Researcher: A tryptophan on one helix marks the site on our target, a bacterial thioredoxin-coupled arsenate reductase of the LMWP family.

The target sequence is: MNQNKKQQTIVFVCTENACRSQMAEAFAKILKNSGIEVYSAGSKPTGKINQQTILSMKALNYDMGKHSSSGMDALPEITFDWLVTMGCGEQCPSIQAKYRVVWNIPDPKNMDPADFDWVRDLIQENVTHLIKAIQNNSTDT

The starting minibinder is: QKKKKKYIRFIVDVEYNGEHYIIITYYQSEKERKKWLKELKEKEKKNPGFKILSIEKVELIIIRQ

Predicted complex (target, then binder):
């Protein structure tokens, strides 16, 4: 039902779609209202969500079980309202977007769990700030 | 129980080849801050399609449960 109604669209992209963009998608889904549709993708997806991503998000009571690592070819062929990239910079491929944001957040893939969790918390802060900005511009404040 | 980590967050508004970008970066050391800012200004100097429109510096404190 809600897939066809007009709403703001956000896509989070990192290289593998296994850590950063997965956590960003999860936090956005927790925080969003019904006026926001959230996607994620990888420029070079592995096809698996990183195990530490699953464990770190489980510690916050979020089940990654419905998430998957996928490429940009799985995205709808639309112009997104927001494209957020982490680690692919200008090389993020031809995704059409109205607003482009680069988050220079280090890849946590090989970090120990404590540093991984600080990267998670940094992503959470950035997502919170973004979702609040979008919701203040489009609806009730 | 509560743990804190401090960052200095730069929010940089740029125009690159006619498209508007917002770049958000973070540092925890003065060496990293100076290096990053120098590299950003050199990119503008060397790339005529890259324009820095504004730079905002904000202290960011992340609190974890």
């Amino acid at each position: 039902m809600n897939q066809n109604k007009k709403q703001q669209t956000i896509v989070f992209v990192c290289t593998e779609n296994a850590c950063r963009s997965q956590m960003a998608e999860a936090f956005a889904k927790i925080l969003k209202n019904s006026g926001i549709e959230v996607y994620s993708a990888g420029s070079k997806p592995t096809g698996k969500i990183n195990q530490q991503t699953i464990l770190s998000m489980k510690a916050l009571n979020y089940d990654m079980g419905k998430h998957s690592s996928s490429g940009m070819d799985a995205l709808p062929e639309i112009t997104f309202d927001w494209l957020v990239t982490m680690g692919c910079g200008e090389q993020c491929p031809s995704i059409q977007a109205k607003y482009r944001v680069v988050w220079n957040i280090p890849d946590p893939k090989n970090m120990d769990p404590a540093d991984f969790d600080w990267v998670r918390d940094l992503i959470q802060e950035n997502v919170t700030h973004l979702i609040k900005a979008i919701q203040n511009n489009s609806t009730d404040t | 129980q509560k743990k804190k980590k401090k960052y200095i967050r730069f929010i940089v508004d740029v125009e690159y080849n006619g498209e508007h970008y917002i770049i958000i970066t973070y540092y925890q050391s003065e060496k990293e801050r100076k290096k990053w800012l120098k590299e950003l200004k050199e990119k503008e100097k060397k790339n005529p399609g890259f324009k820095i429109l504004s730079i905002e510096k904000v202290e960011l404190i992340i609190i974890r449960q």

How do they meet?

Modeller: Structures and outcomes here are computed, not measured, with each effect read from a comparison of predicted interface scores. The binder's second strand pairs with the target's backbone from Arg100 to Asn104, while its first and third strands face the helix carrying Trp118. Residues numbered above 65 are the target's, and the rest are the binder's unless I say otherwise. Each step starts from the parent, the best design so far.

Researcher: What do I22W and I24L do in the second strand?

Modeller: The pair is superior by the score and carries forward. Both positions keep their backbone hydrogen bonds, and Leu24 still rests on Trp103. The larger Trp22 reaches Tyr99 as well as Val101, perhaps burying more surface. Tyr21 gains a hydrogen bond to Glu90, while Arg9 loses its salt bridge to Glu125.

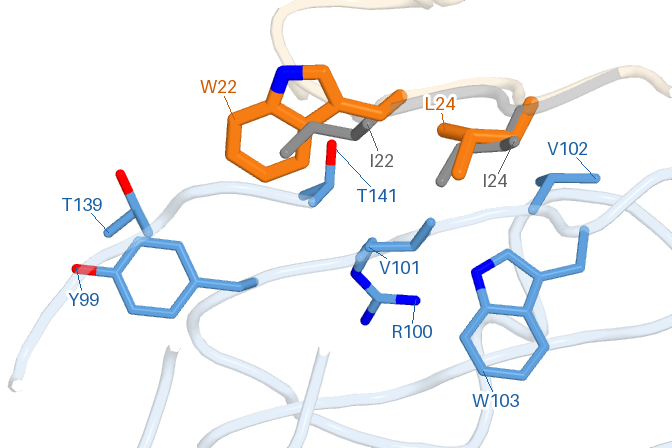
I22W and I24L beside Tyr99, Val101 and Trp103, with old side chains gray, new ones orange and target residues blue. Here and below, any dashes link polar atoms that lie close in one sampled model; only those that persist from model to model count as bonds in the text.

Researcher: And H20N with Y26N, on the same strand?

Modeller: Far inferior by the score, so the parent stays. Tyr26 lies across Trp103, Asn104, Ile105, Leu122 and Asn126, hydrogen bonding to the last, whereas the small Asn26 keeps only Leu122. Position 20 merely grazes the target either way.

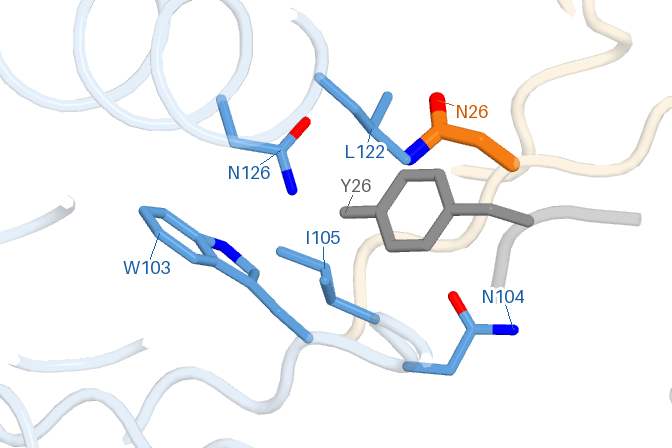
Y26N near Trp103, Leu122 and Asn126.

Researcher: What about K3Q, K5R and R64Q, near the chain ends?

Modeller: By the score this is superior, and it becomes the parent. Gln3 settles against Trp118, and Arg5 adds a salt bridge to Asp115. Gln64 gives up arginine's bridge to Asp121 but removes a positive charge beside Arg120. Any of these could contribute.

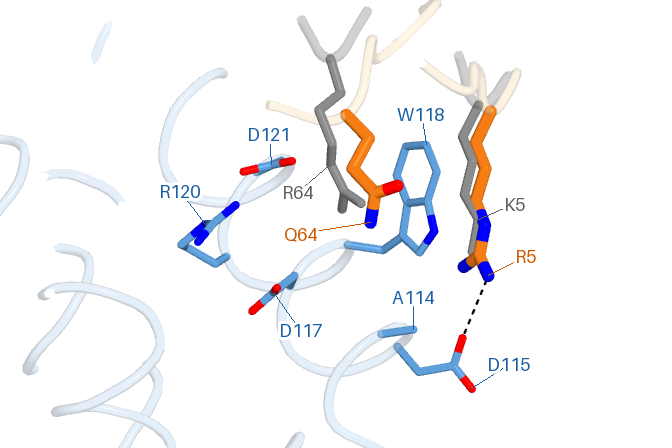
R64Q and K5R around Asp115, Trp118 and Arg120.

Researcher: How do W22I and T25M fare?

Modeller: They are far inferior by the score. Ile22 keeps the backbone pairing but loses the packing against Tyr99 and Val101. Met25 still meets Asn104, without the hydrogen bond that threonine makes. The two effects cannot be separated.

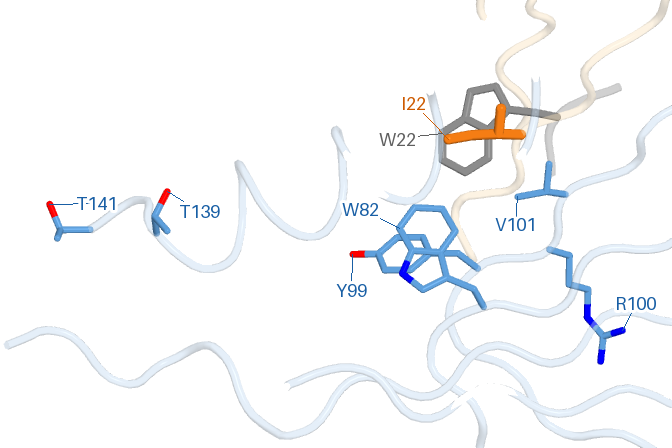
W22I beside Tyr99, Arg100 and Val101.

Researcher: What comes of R5F with Q65R?

Modeller: A design far inferior by the score, with no reliable placement on the target. Phenylalanine cannot replace Arg5's bridge to Asp115, and the terminal Gln65 hydrogen bonds to Gln124 in the parent, so lost polar contacts are a plausible cause.

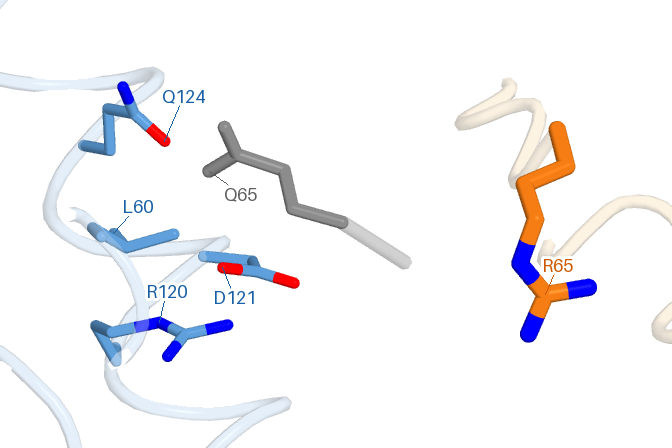
Q65R overlaid on the parent's pose, near Arg120, Asp121 and Gln124.

Researcher: And I23K with Q64V?

Modeller: The score marks this as far inferior, and its position on the target is uncertain. Lysine brings charge where Ile23 meets hydrophobic Val102, while valine shortens the loop side chain lying on Trp118. Either might be responsible.

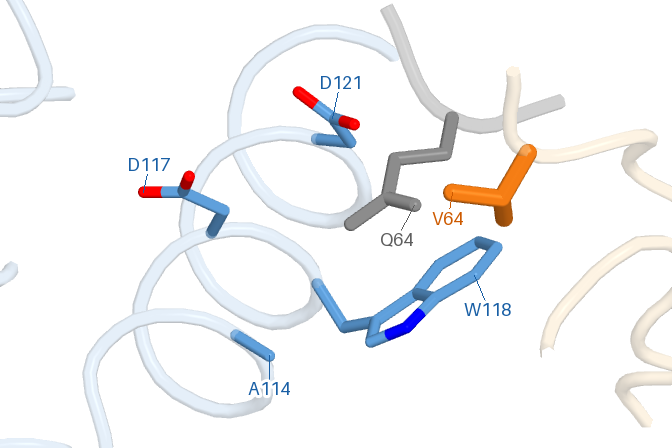
Q64V overlaid on the parent's pose, near Trp118 and Asp121.

Researcher: What happens with W22I and Y26N together?

Modeller: The result is superior by the score and becomes the parent. Ile22 lets go of Tyr99 but holds Val101. Asn26 touches Leu122 and now makes a backbone hydrogen bond to Asn104, plus a hydrogen bond to Asn126. Each change has appeared in an inferior pair, so their effects seem to depend on context.

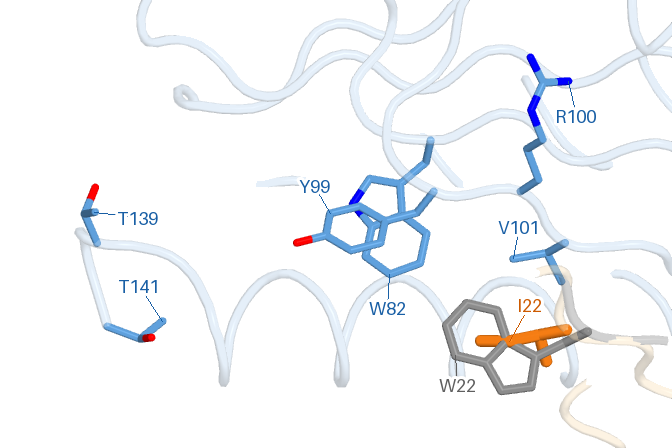
W22I with Trp82, Tyr99 and Val101.

Researcher: How about R5A and E19M?

Modeller: That step is far inferior by the score and yields no dependable pose. Neutral side chains replace two salt bridge partners, Arg5 for Asp115 and Glu19 for Arg100, which may loosen both the helix and strand sides of the interface.

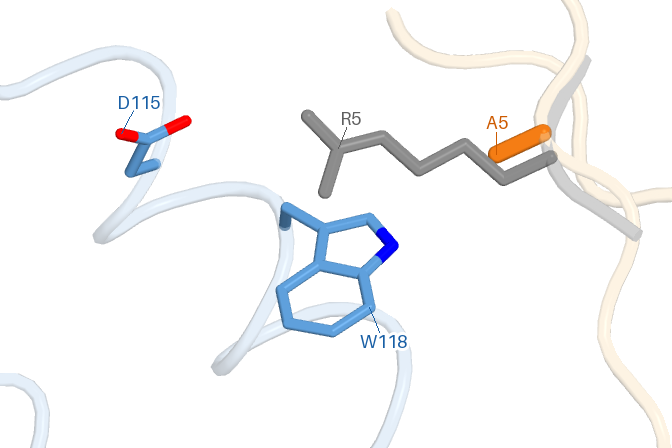
R5A beside Asp115 and Trp118.

Researcher: What do H20N and Y21W give, early in the second strand?

Modeller: A new parent, superior by the score. Where histidine only brushes Arg100, Asn20 pairs with its backbone and leans on Tyr99. The broader Trp21 covers Val102 as well as Arg100. Together they appear to extend the strand interface.

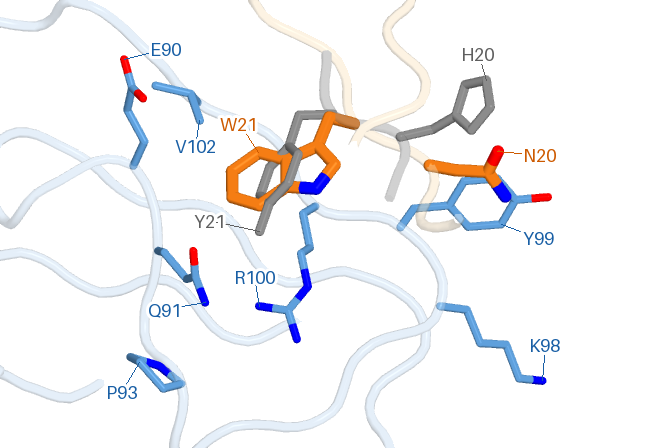
Y21W and H20N beside Tyr99, Arg100 and Val102.

Researcher: And D13K in the first strand with K35E in the binder's helix?

Modeller: These charge reversals are far inferior by the score. Neither position holds a steady target contact before or after, so direct contacts do not explain it. Elsewhere, Asn26 loses its hydrogen bonds to Asn104 and Asn126.

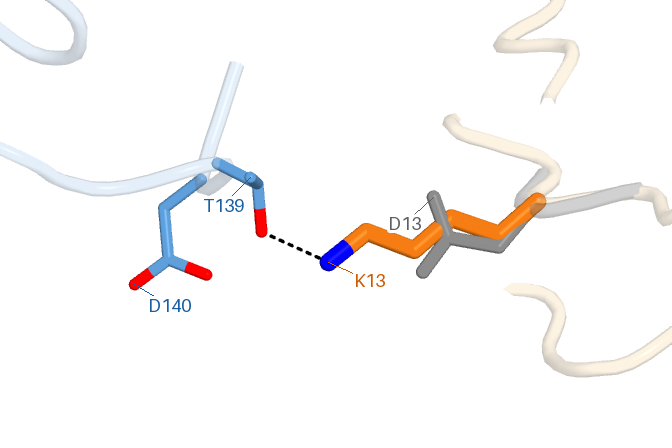
D13K with Thr139 and Asp140.

Researcher: Where do W21Y and Y27F land?

Modeller: They are inferior by the score. Tyr21 gains a hydrogen bond to Glu90, but neighbouring Asn20 loses Tyr99 and its pairing with Arg100. Phe27, lacking the hydroxyl, gives up a faint contact with Asn104.

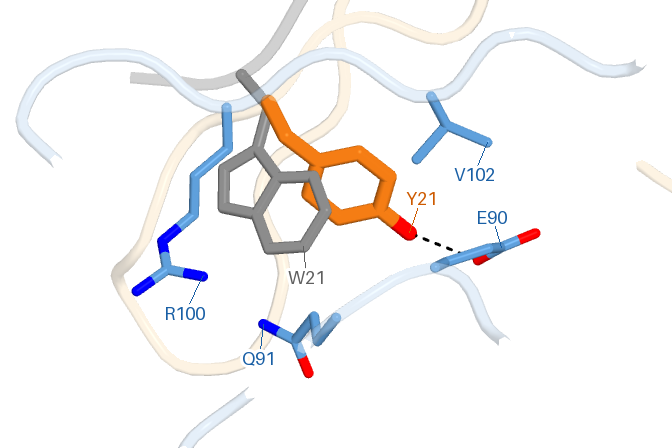
W21Y near Glu90, Arg100 and Val102.

Researcher: What about D13K, Y27F and the loop change N47D?

Modeller: By the score, the trio is inferior. Lys13 just skims Asp140, and the other two make no lasting target contact. The cost may be indirect, since Asn26 loses its bond to Asn126 and Ile62 leaves Glu125.

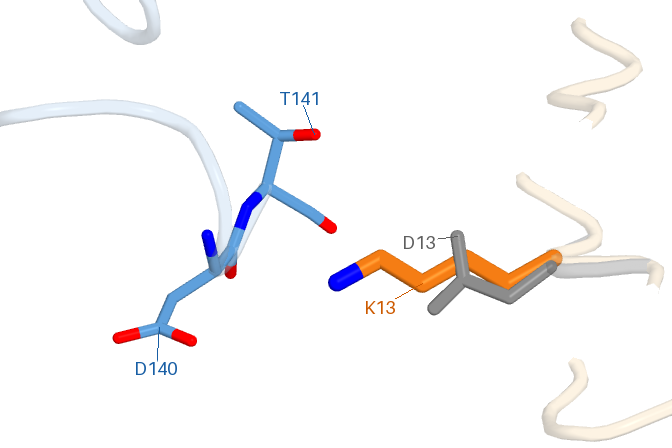
D13K with Asp140 and Thr141.

Researcher: And T25V with I62N?

Modeller: Far inferior by the score. Val25 still meets Asn104. In the third strand, Ile62 nestles among Trp118, Leu122 and Glu125, whereas Asn62 hardly reaches Leu122. A polar amide probably suits this largely hydrophobic patch poorly.

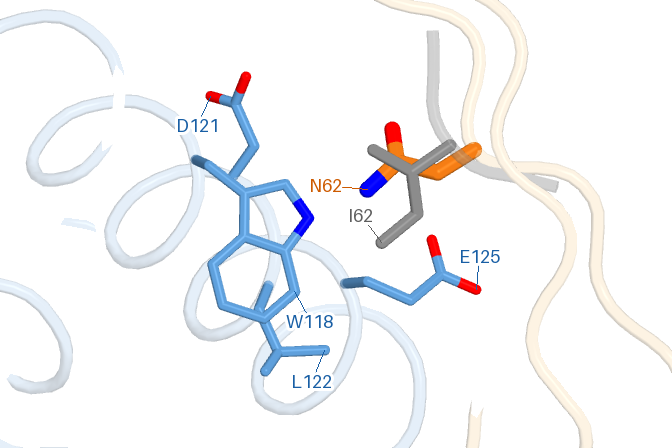
I62N among Trp118, Leu122 and Glu125.

Researcher: How does W21Y do with Q64R?

Modeller: It comes out far inferior by the score. Tyr21 keeps Arg100 and Val102, though Asn20 slips off Tyr99. Arg64 adds a bridge to Asp121 and a hydrogen bond to Asp117's backbone, but sits close to Arg120, where repulsion may offset those gains.

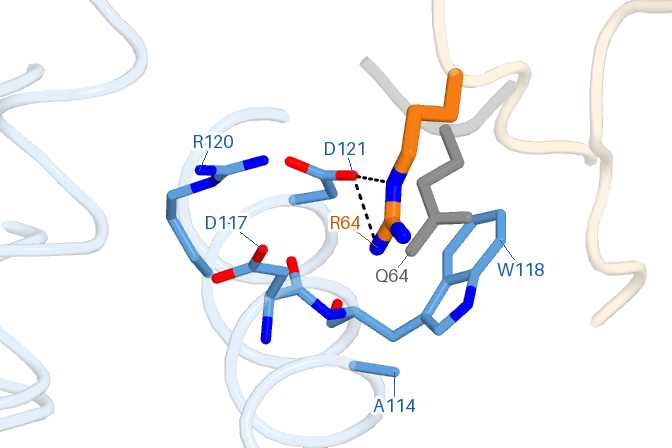
Q64R near Asp117, Arg120 and Asp121.

Researcher: What follows from Q3F, R9V and Q64E?

Modeller: The variant is far inferior by the score and cannot be placed with confidence. In the parent, the first strand's Arg9 again bridges to Glu125 and also bonds to Asn126, which valine's side chain cannot do. Both glutamines on Trp118 change too, so the cause is unresolved.

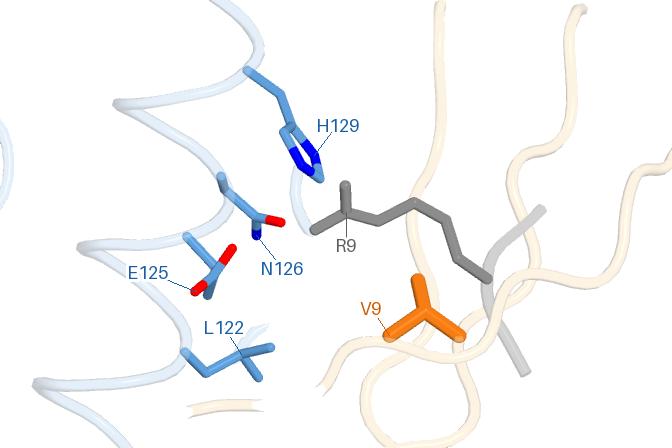
R9V beside Glu125, Asn126 and His129.

Researcher: And I23V with L60P?

Modeller: This pair is far inferior by the score. Val23 makes firmer contact with Val102, but Pro60 loses leucine's contact with Glu125, the pose shifts, and Arg9 loses its polar partners. Proline lacks a backbone amide hydrogen and may distort the third strand.

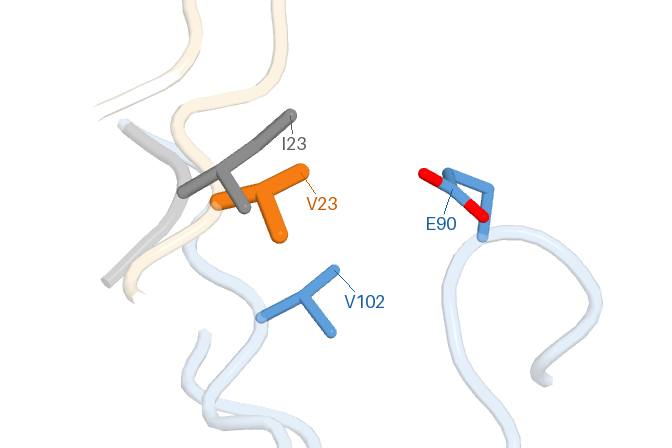
I23V near Glu90 and Val102.

Researcher: What about W21Y with T25Y?

Modeller: Against the parent, it is far inferior by the score. Tyr25 touches Asn104, as threonine does. Tyr21 trades Val102 for a hydrogen bond to Gln91, and Asn20 loses its hold on Tyr99 and Arg100, suggesting that this end of the pairing frays.

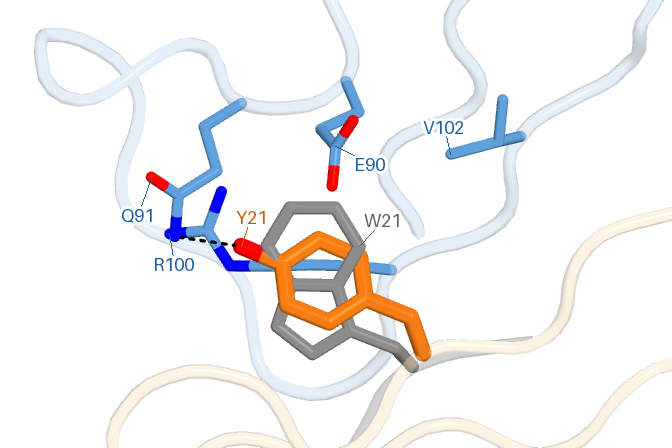
W21Y near Gln91, Arg100 and Val102.

Researcher: How do Y27F and L60M fare?

Modeller: Though chemically mild, they are far inferior by the score. Met60 keeps leucine's contact with Glu125, and Phe27 loses only a light touch on Asn104, which explains little. Indirect losses may matter more: Asn26's hydrogen bonds disappear, and Ile62 parts from Glu125.

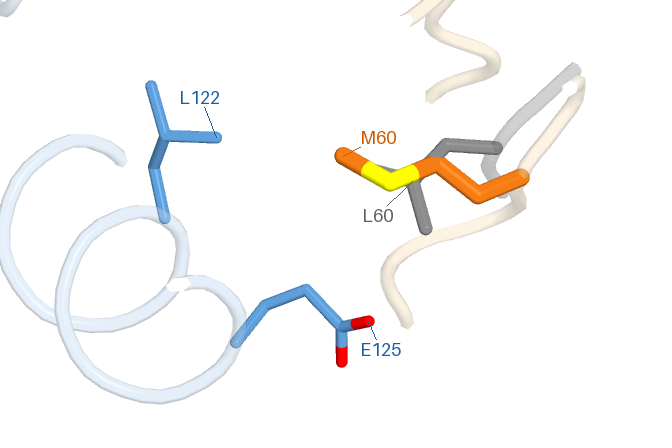
L60M beside Leu122 and Glu125.

Researcher: Which design is best overall?

Modeller: The one from the H20N and Y21W step, far superior to the start by the score, with a confidently predicted interface. It carries K3Q, K5R, H20N, Y21W, I24L, Y26N and R64Q.

Its sequence is: QKQKRKYIRFIVDVEYNGENWIILTNYQSEKERKKWLKELKEKEKKNPGFKILSIEKVELIIIQQ

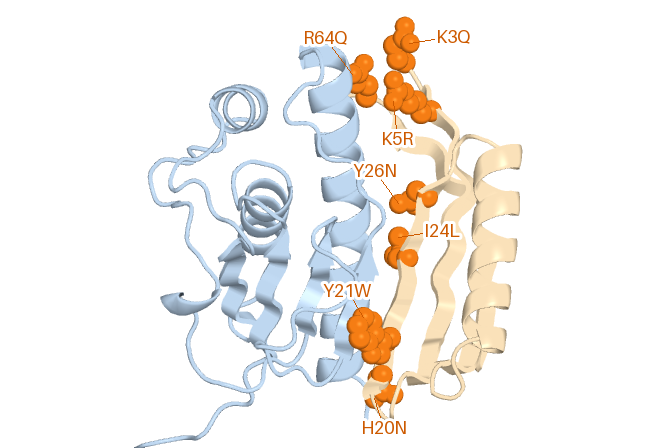
The final complex, with the target pale blue, the binder pale orange and side chains that differ from the start as orange spheres.

Researcher: So what does this target want from a binder?

Modeller: The changes come in groups, so individual preferences are inferences. The predictions favor a strand from positions 20 to 26, paired with the target's backbone from Arg100 to Asn104. It carries asparagines at both ends, tryptophan at 21 over Arg100 and Val102, aliphatic side chains at 22 and 24 against Val101 and Trp103, and threonine at 25.

On the target's helix, they favor hydrophobic Ile62 against Trp118 and Leu122, the binder's Leu60 against Glu125, and neutral glutamines at 3 and 64 on Trp118. Complementary charges complete the site: Arg5 with Asp115, Arg9 with Glu125, and Glu19 with Arg100.

They disfavor designs that remove those charged side chains, or that put a charge at 23 or 64, a polar residue at 62 or proline at 60. Even changes with little direct contact deserve caution, since several coincide with the loss of Asn26's hydrogen bonding.